# Reshaping a minibinder against a C6 zinc finger protein

A tyrosine lies among the hydrophobic side chains of this binding site, offering both a ring to pack against and a hydroxyl for hydrogen bonding. It belongs to the target, a C6 zinc finger domain-containing protein from Hypocreomycetidae.

Target sequence, possibly a single domain: MHKAHKLPDEHQAYWALGIELQQQAVTGAQKALDNITTDNCTAVFLFSALTCVISLARGCGHSPKCGPGSEHPSEIGCESLLEWVVLYRGTRHLLGPPYDEVLHSGPLKPMFELGSERRMRLLAPLATLDTAKSSAWSKLQAVIYDHVNDRERLDAYDTTIDHLRRAFHAVYDKPLDELENVDVFAWMFAISDNYVALLKLHDPIALALFACFAGLMREMHSMWWTHGRGECCISQIYYKLKREEEWLVEYVVSIID

Starting 88-residue minibinder: MDADDLFDFAEDLLNSSKKSEDLDERAEAVVDKLEEFDGDDDLDDEKREHFKKIIKYVLKEFSDVDAKVLAIMLALIYQLFRRFFFIF

A model of the two together, with the target as the first chain:
């Protein structure tokens, strides 16, 4: 959870404390997000933000022995990160009326305004975007269309791909020393409920797209609470796809390599 | 400085504060101590005043929270505010 050079015994103590606080905080944040009012929205905003950070600080799985870069067999080992998506995405209701007016005028104004500015940049038109990964994204999208006939699934994947490409642009087409958390995570506000449901069902294509997102998390070098999460998630999804849906693997690798 | 030094400091500050002590003075002391431990450039005056307002809000709004949890909250807020303004 803390800096890379921690002593083993202190590391275990901080992991245990972080796990206990994270479990209590996630439950509390989810309940608070279901009961937002103009009177509590400032506290809910701060609490859910801190809960999201604490939840990211946990390594792969719930065991202190898992540490950054560890692998778990069989199931999707990034289940806590999938739960994190739900928590993070649940905060989107705070970002608009009527709560945005309260947040903009309150003690958390500087925190709220920076995020708002960055999210607006992500929605800007991608005029003549030709990134190094444009061909890889197009190939992935084409193979998805070859394998899926369901229009609602395709719409969910297309929206997700669009916003992930926007996130890739924000991260890779500018200096990485200007990177902010919201550049990596805000695509989660824009995706459909259908995509999230497909993720929770472990849909292979949804997982492949999520692995591409995990590639972005690897770029968060200055953010100690994310250390190892991207690598761990990529490894676990790769392992599952390699075993169950190998045809997707080359497309994911082409995007995140 | 590491995060457990920051947690211990924030906990000691909260535990040693007198009940009648002014909220402004408590927030100022927290800001001073965090800047002292960080070793990096001090926050500019504008950021410092915003951070102080956030600390005052937390000390007032979460006064019933366990001191160790409150100390962790203060440390995380400082880390976020210092380097990044937020996750949302």
């Amino acid at each position: 959870m803390h800096k890379a050079h921690k002593l083993p015994d202190e590391h275990q103590a901080y992991w245990a404390l972080g796990i206990e606080l994270q479990q209590q905080a996630v439950t509390g944040a989810q309940k608070a997000l279901d009961n937002i009012t103009t009177d509590n929205c400032t506290a809910v905003f701060l609490f859910s933000a801190l809960t999201c950070v604490i939840s990211l600080a946990r390594g792969c799985g719930h065991s202190p022995k898992c540490g950054p870069g560890s692998e778990h067999p069989s199931e999707i080992g990034c289940e806590s990160l999938l739960e994190w998506v739900v928590l993070y995405r649940g905060t989107r209701h705070l970002l608009g009326p009527p709560y945005d007016e309260v947040l903009h005028s309150g003690p958390l104004k500087p925190m709220f305004e920076l995020g708002s500015e960055r999210r607006m940049r992500l929605l800007a038109p991608l005029a003549t975007l030709d990134t190094a990964k444009s061909s890889a994204w197009s190939k992935l999208q084409a193979v998805i269309y070859d394998h899926v006939n369901d229009r609602e699934r395709l719409d969910a994947y297309d929206t997700t791909i669009d916003h992930l490409r926007r996130a890739f642009h924000a991260v890779y087409d500018k200096p990485l020393d200007e990177l902010e958390n919201v550049d990596v995570f805000a695509w989660m506000f824009a995706i459909s409920d259908n995509y999230v449901a497909l993720l929770k069902l472990h849909d292979p294509i949804a997982l492949a797209l999520f692995a591409c997102f995990a590639g972005l998390m690897r770029e968060m070098h200055s953010m100690w609470w994310t250390h190892g999460r991207g690598e761990c998630c990529i490894s676990q999804i790769y392992y599952k796809l390699k075993r169950e849906e190998e045809w997707l693997v080359e497309y994911v690798v082409s995007i995140i390599d | 400085m590491d995060a457990d030094d920051l947690f211990d400091f924030a906990e000691d500050l909260l535990n040693s504060s007198k009940k009648s002590e002014d909220l402004d003075e408590r927030a100022e002391a927290v800001v001073d101590k965090l800047e002292e431990f960080d070793g990096d450039d001090d926050l500019d005056d504008e950021k410092r005043e915003h951070f102080k307002k956030i600390i005052k809000y937390v000390l007032k709004e979460f006064s019933d929270v366990d001191a160790k949890v409150l100390a962790i909250m203060l440390a995380l807020i400082y880390q976020l505010f210092r380097r990044f303004f937020f996750i949302f």

All structures here were modelled, and every verdict on binding is a prediction rather than a measurement. Each mutant was made from the best binder so far, the incumbent, and its changes were carried forward only where stated.

## Isoleucine 54 to tyrosine, phenylalanine 81 to glutamine

Binder Ile54 rested against target Leu108 and Met111, while binder Phe81 grazed target Pro110. With tyrosine and glutamine substituted, binding was likely to be far poorer. The mutant could not be placed reliably, so its contacts offered no explanation.

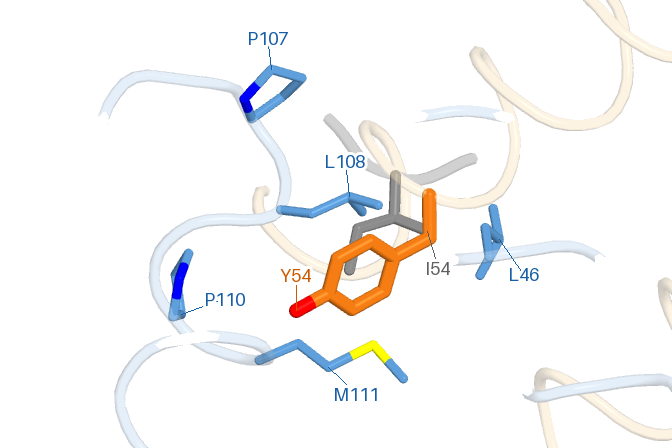
Isoleucine 54 to tyrosine, with the old side chain gray, the new one orange, and target residues including Leu108 and Met111 blue. Here and below, any dashes link polar atoms that lie close in one sampled model; the text goes by what most predictions agree on, which may be fewer bonds.

## Phenylalanine 84 to alanine, isoleucine 87 to glycine

In the binder's tail, Phe84 touched target Glu180, Ser222, Met223 and Trp225, and Ile87 touched target Ala49, Cys52, Asn181 and Phe185. Against the incumbent, trimming both likely won on binding, and both changes were kept.

The binder shifted, and Ala84 made backbone hydrogen bonds with target Glu180, Asn181 and Val182, while Gly87 made only glancing contacts. Binder Lys47 gained a salt bridge to target Glu180. Together, the smaller residues probably let the tail settle differently.

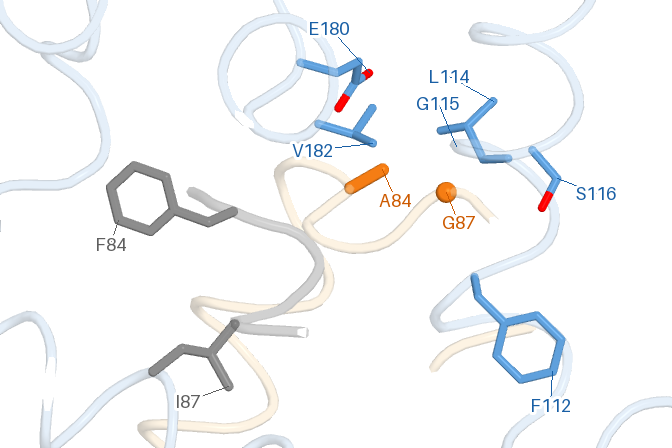
Phenylalanine 84 to alanine and isoleucine 87 to glycine near target Leu114 and Glu180, with the old binder overlaid on the new pose.

## Glycine 87 to isoleucine alongside Ala84 and Phe85

Binder Gly87 skimmed target Tyr88, Phe112 and nearby residues. When isoleucine was restored, predicted binding weakened sharply.

Ile87 reached target Cys52, Phe185 and Tyr88, but the binder moved and its Lys47 salt bridge broke. In the incumbent, binder Phe85 already occupied target Tyr88 and Phe185, so the two side chains may have competed.

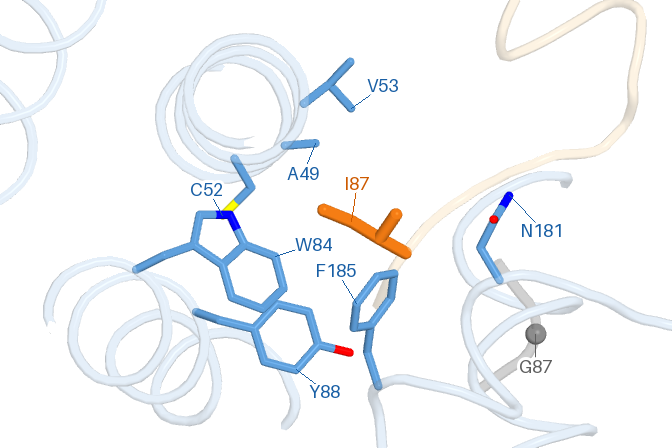
Glycine 87 to isoleucine near target Cys52, Tyr88 and Phe185, with the old binder overlaid on the new pose.

## Arginine 83 to histidine

Binder Arg83, in the fourth helix, formed a salt bridge with target Glu178. The short version for histidine here: likely worse binding. His83 kept a backbone hydrogen bond to target Asn181 and touched Met223, but this shorter, mostly neutral residue lost the salt bridge, a plausible cause.

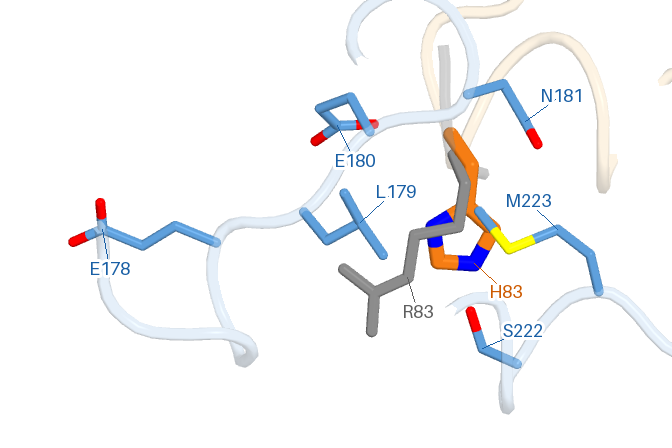
Arginine 83 to histidine near target Glu178, Asn181 and Met223.

## Alanine 84 to glycine, phenylalanine 85 to glycine

Binder Ala84 lay against target Leu114 and Glu180, and Phe85 against target Trp84, Tyr88, Phe185, Met223 and Trp225. Predicted engagement by the double glycine mutant intensified, making it the incumbent.

The pose shifted, with backbone hydrogen bonds from Gly84 to target Gly115 and from Gly85 to target Asn181. Glycine permits unusual backbone angles, which may have outweighed the lost aromatic packing.

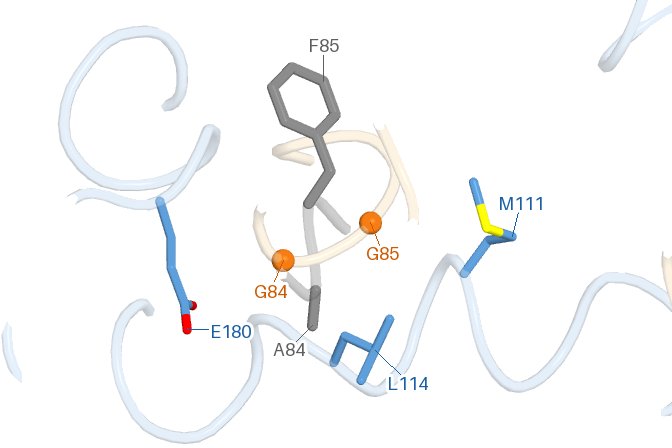
Alanine 84 and phenylalanine 85 to glycine near target Met111, Leu114 and Glu180, with the old binder overlaid on the new pose.

## Tyrosine 57 to tryptophan

In the binder's third helix, Tyr57 touched target Thr42 and Pro107 and hydrogen bonded to the Ala43 backbone. With tryptophan there, binding was likely to be comparable. The larger ring lost that bond but spread onto target Leu46 and Leu108, perhaps an even trade.

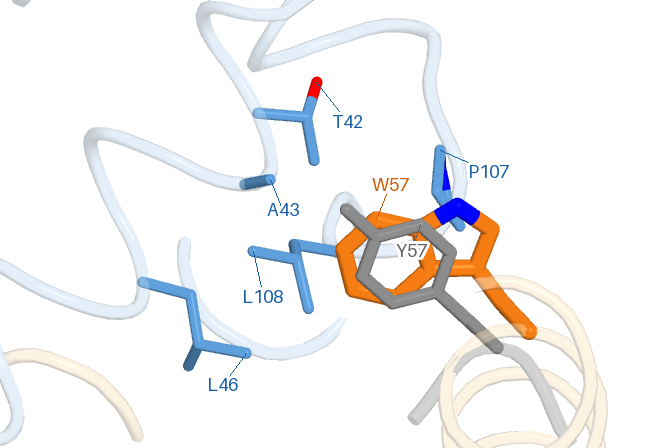
Tyrosine 57 to tryptophan near target Thr42, Ala43 and Pro107.

## Phenylalanine 7 to methionine, isoleucine 54 to phenylalanine

Binder Phe7 covered target Ala13 and Leu17, and binder Ile54 met target Pro110 and Met111. Against the incumbent, this mutant likely lost on binding.

Met7 only brushed target Leu17, while Phe54 reached target Leu46, Pro107, Leu108 and Met111. Binder Ile77 lost target Met111. Either thinner packing at position 7 or crowding at 54 could have been responsible.

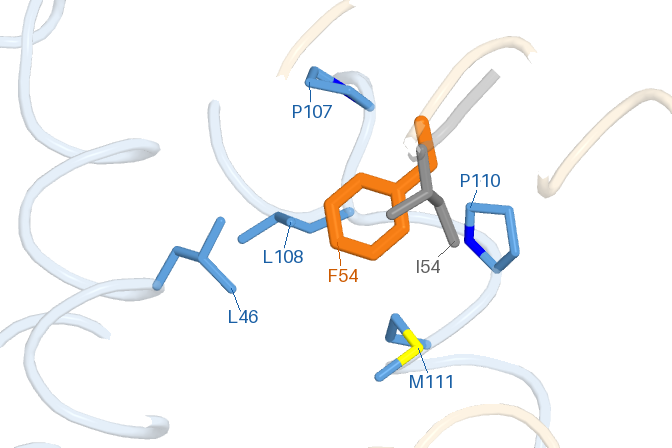
Isoleucine 54 to phenylalanine near target Leu46, Leu108 and Met111.

## Aspartate 66 to glutamate, isoleucine 77 to leucine

Binder Asp66 grazed target Glu20, and Ile77 nestled against target Leu46, Leu50 and Met111. When both changes were applied, predicted binding held about steady. Glu66 sat near the like charge of target Glu20, and Leu77 retained both target leucines, apparently enough to preserve the fit.

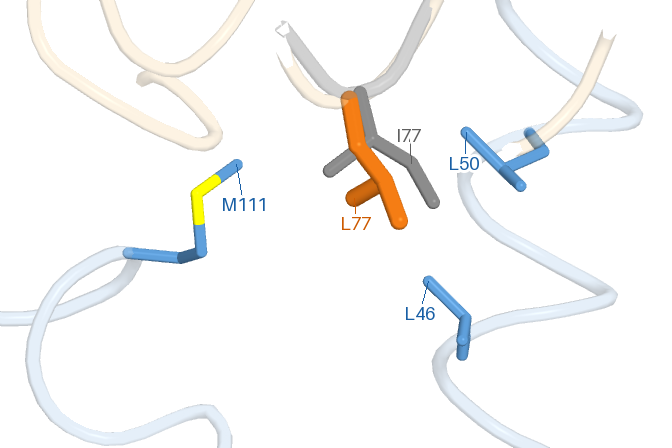
Isoleucine 77 to leucine near target Leu46, Leu50 and Met111.

## Aspartate 2 to asparagine

The backbone of binder Asp2 hydrogen bonded to target Lys3. The short version for asparagine: likely no change in binding. Asn2 touched target Glu10 instead, suggesting an adaptable chain end.

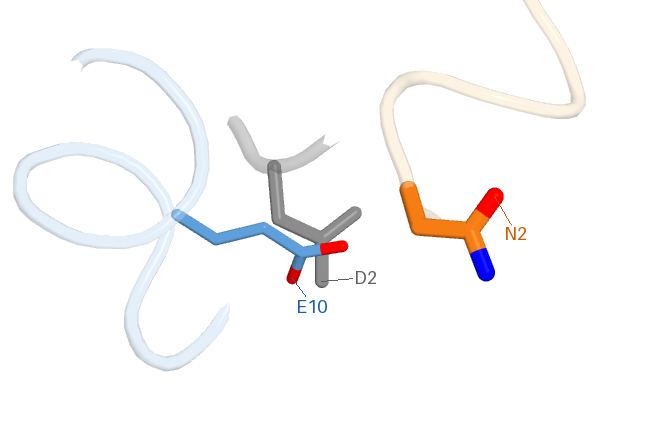
Aspartate 2 to asparagine near target Glu10, with the old binder overlaid on the new pose.

## Tyrosine 57 to threonine

Binder Tyr57 spanned target Thr42, Ala43 and Pro107. Predicted engagement by the threonine mutant waned greatly.

Thr57 reached only target Ala43, and binder Ile77 and Leu80 both lost target Met111. A short, branched side chain probably could not fill the space the ring had covered.

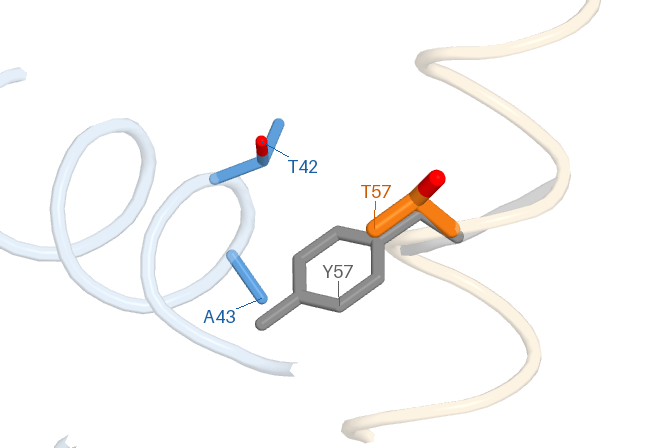
Tyrosine 57 to threonine near target Thr42 and Ala43, with the old binder overlaid on the new pose.

## Arginine 83 to alanine, phenylalanine 86 to methionine

Binder Arg83 hydrogen bonded to target Asn181 and Ser222, while Phe86 sat among target Phe45, Leu46, Ala49, Leu108, Met111 and Phe112. With both replaced, binding was likely to be poorer.

Ala83 lost the bond to target Ser222, and Met86 met only target Ala49 and Tyr88. Vacating the hydrophobic pocket was a plausible cost, though neither change was tested alone.

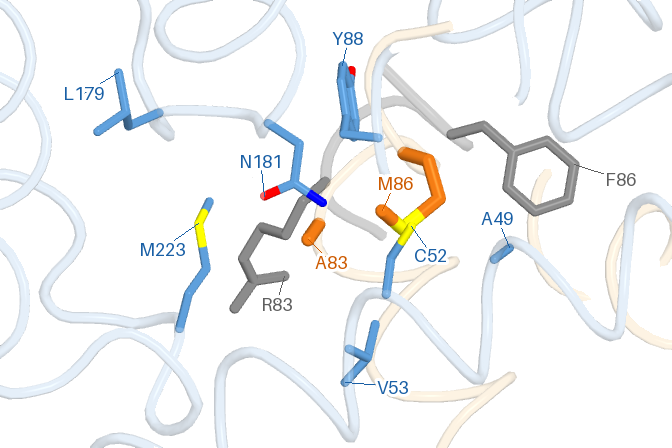
Arginine 83 to alanine and phenylalanine 86 to methionine near target Ala49, Tyr88 and Asn181.

## Methionine 1 to asparagine

Binder Met1 leaned on target Lys3. Against the incumbent, asparagine likely tied on binding. Asn1 found no lasting partner, so the original contact probably mattered little.

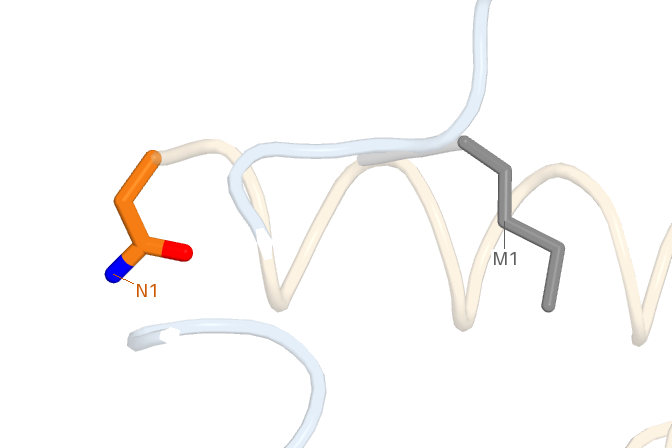
Methionine 1 to asparagine, with the old binder overlaid on the new pose and no target residue close enough to draw.

## Phenylalanine 62 to histidine, arginine 83 to tryptophan

Binder Phe62 touched target Ala43 and Leu46, and Arg83 met target Asn181, Ser222 and Met223. When both changes were applied, binding was expected to weaken.

His62 lost target Leu46, and Trp83 lay against target Ser222 without hydrogen bonding to it. Either loss might explain the result.

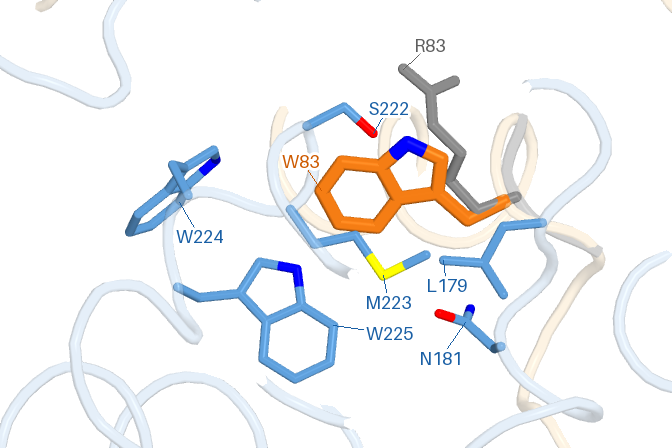
Arginine 83 to tryptophan near target Asn181, Ser222 and Met223.

## Tyrosine 57 to phenylalanine, glutamate 61 to aspartate

Binder Tyr57 and Glu61 both contacted target Ala43, the former through a hydrogen bond. The short version for this pair: likely no change in binding.

Phe57 covered target Thr42, Ala43, Leu46 and Pro107, while Asp61 scarcely reached the target. The ring at 57 seemed more important than its hydroxyl, although a new salt bridge from binder Arg83 to target Glu178 may have compensated.

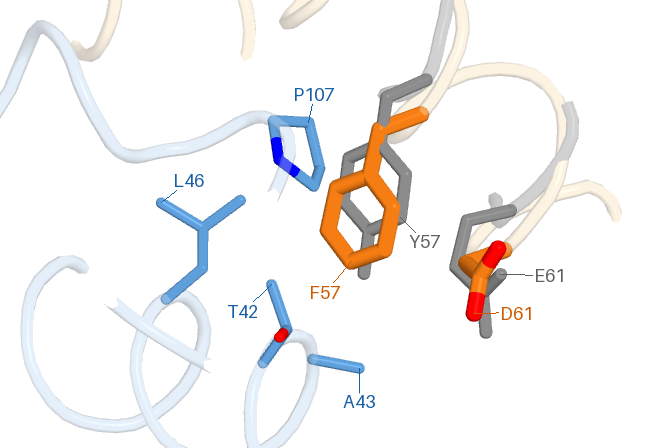
Tyrosine 57 to phenylalanine and glutamate 61 to aspartate near target Ala43 and Pro107.

## Glycine 87 to isoleucine alongside Gly84 and Gly85

Binder Gly87 now hovered by target Tyr88, Asn181 and Phe185. Predicted engagement by the isoleucine mutant intensified, and it became the incumbent.

Ile87 packed against all three, and its backbone hydrogen bonded to target Tyr88. The same change had fared badly before; removing binder Phe85 had probably freed this space. A rejected change can deserve another try once its neighbours differ.

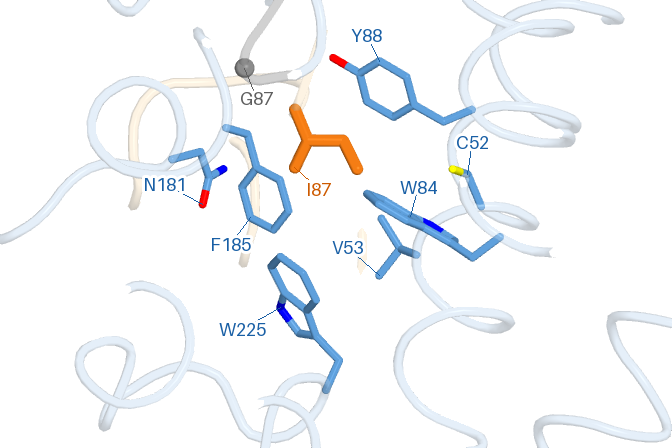
Glycine 87 to isoleucine near target Tyr88, Asn181 and Phe185.

## Methionine 1 to threonine, alanine 3 to leucine

Binder Met1 grazed target Trp224, and Ala3 grazed target Glu10 and Ala13. With threonine and leucine installed, binding was likely to be comparable. Thr1 had no stable contact, and Leu3 met target Ala13 and Tyr14, perhaps too peripheral a patch to matter.

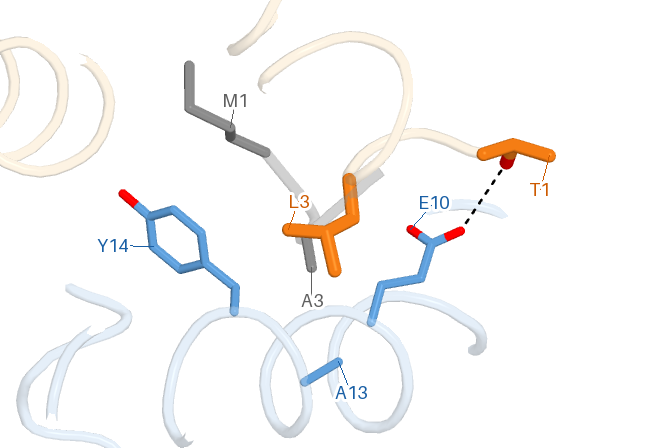
Methionine 1 to threonine and alanine 3 to leucine, with target Ala13 and Tyr14 and the old binder overlaid on the new pose.

## Glycine 84 to asparagine

Binder Gly84 lightly touched target Leu114, Gly115 and Glu180. Against the incumbent, asparagine likely lost on binding by a wide margin.

Asn84 met target Met223, while binder Tyr57, Glu61 and Leu80 each lost a contact. The tail may have needed glycine's flexibility to sit without disturbing the helices.

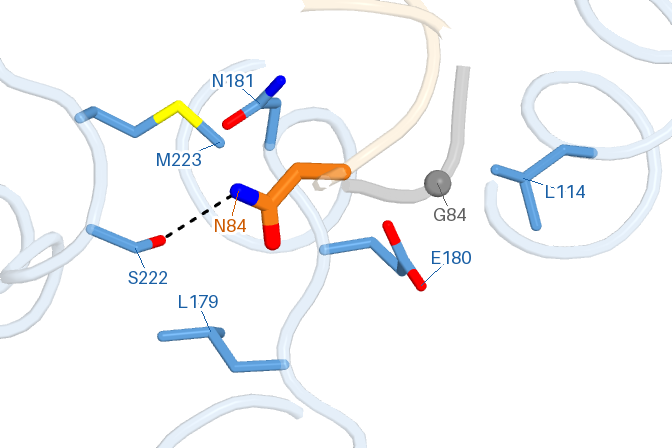
Glycine 84 to asparagine near target Leu114, Glu180 and Met223.

## The final design

The best design carried two net changes, phenylalanine 84 to glycine and phenylalanine 85 to glycine, with Ile87 removed and later restored. It was predicted to bind far better than the starting design, with a confidently modelled interface.

Final sequence: MDADDLFDFAEDLLNSSKKSEDLDERAEAVVDKLEEFDGDDDLDDEKREHFKKIIKYVLKEFSDVDAKVLAIMLALIYQLFRRGGFIF

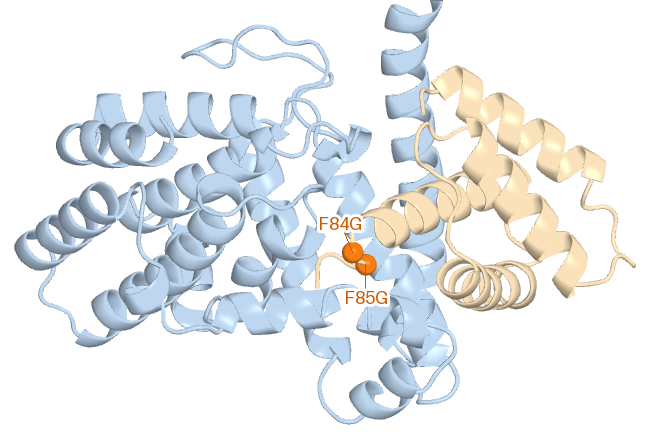
The final complex, with the target pale blue, the binder pale orange and the changed positions as orange spheres.

## What this target wants

The predictions favored a binder tail with glycines at 84 and 85 followed by hydrophobic anchors. Phe86 filled the pocket around target Phe45 and Phe112, and Ile87 met target Tyr88 and Phe185. Binder Phe88, never varied, lay against target Cys52, Thr91 and Leu95, among others.

On the binder's helices, they favored an aromatic ring at 57 and arginine at 83, within reach of target Glu178 and Ser222. Isoleucine or leucine suited position 77. Binder Ile54, Phe62 and Phe86 looked worth keeping, although each was changed only alongside another residue.

Changes at the first three positions made little predicted difference. The choices to avoid were threonine at 57, histidine at 83, asparagine at 84 and, probably, large rings at 54 or bulky side chains at both 85 and 87.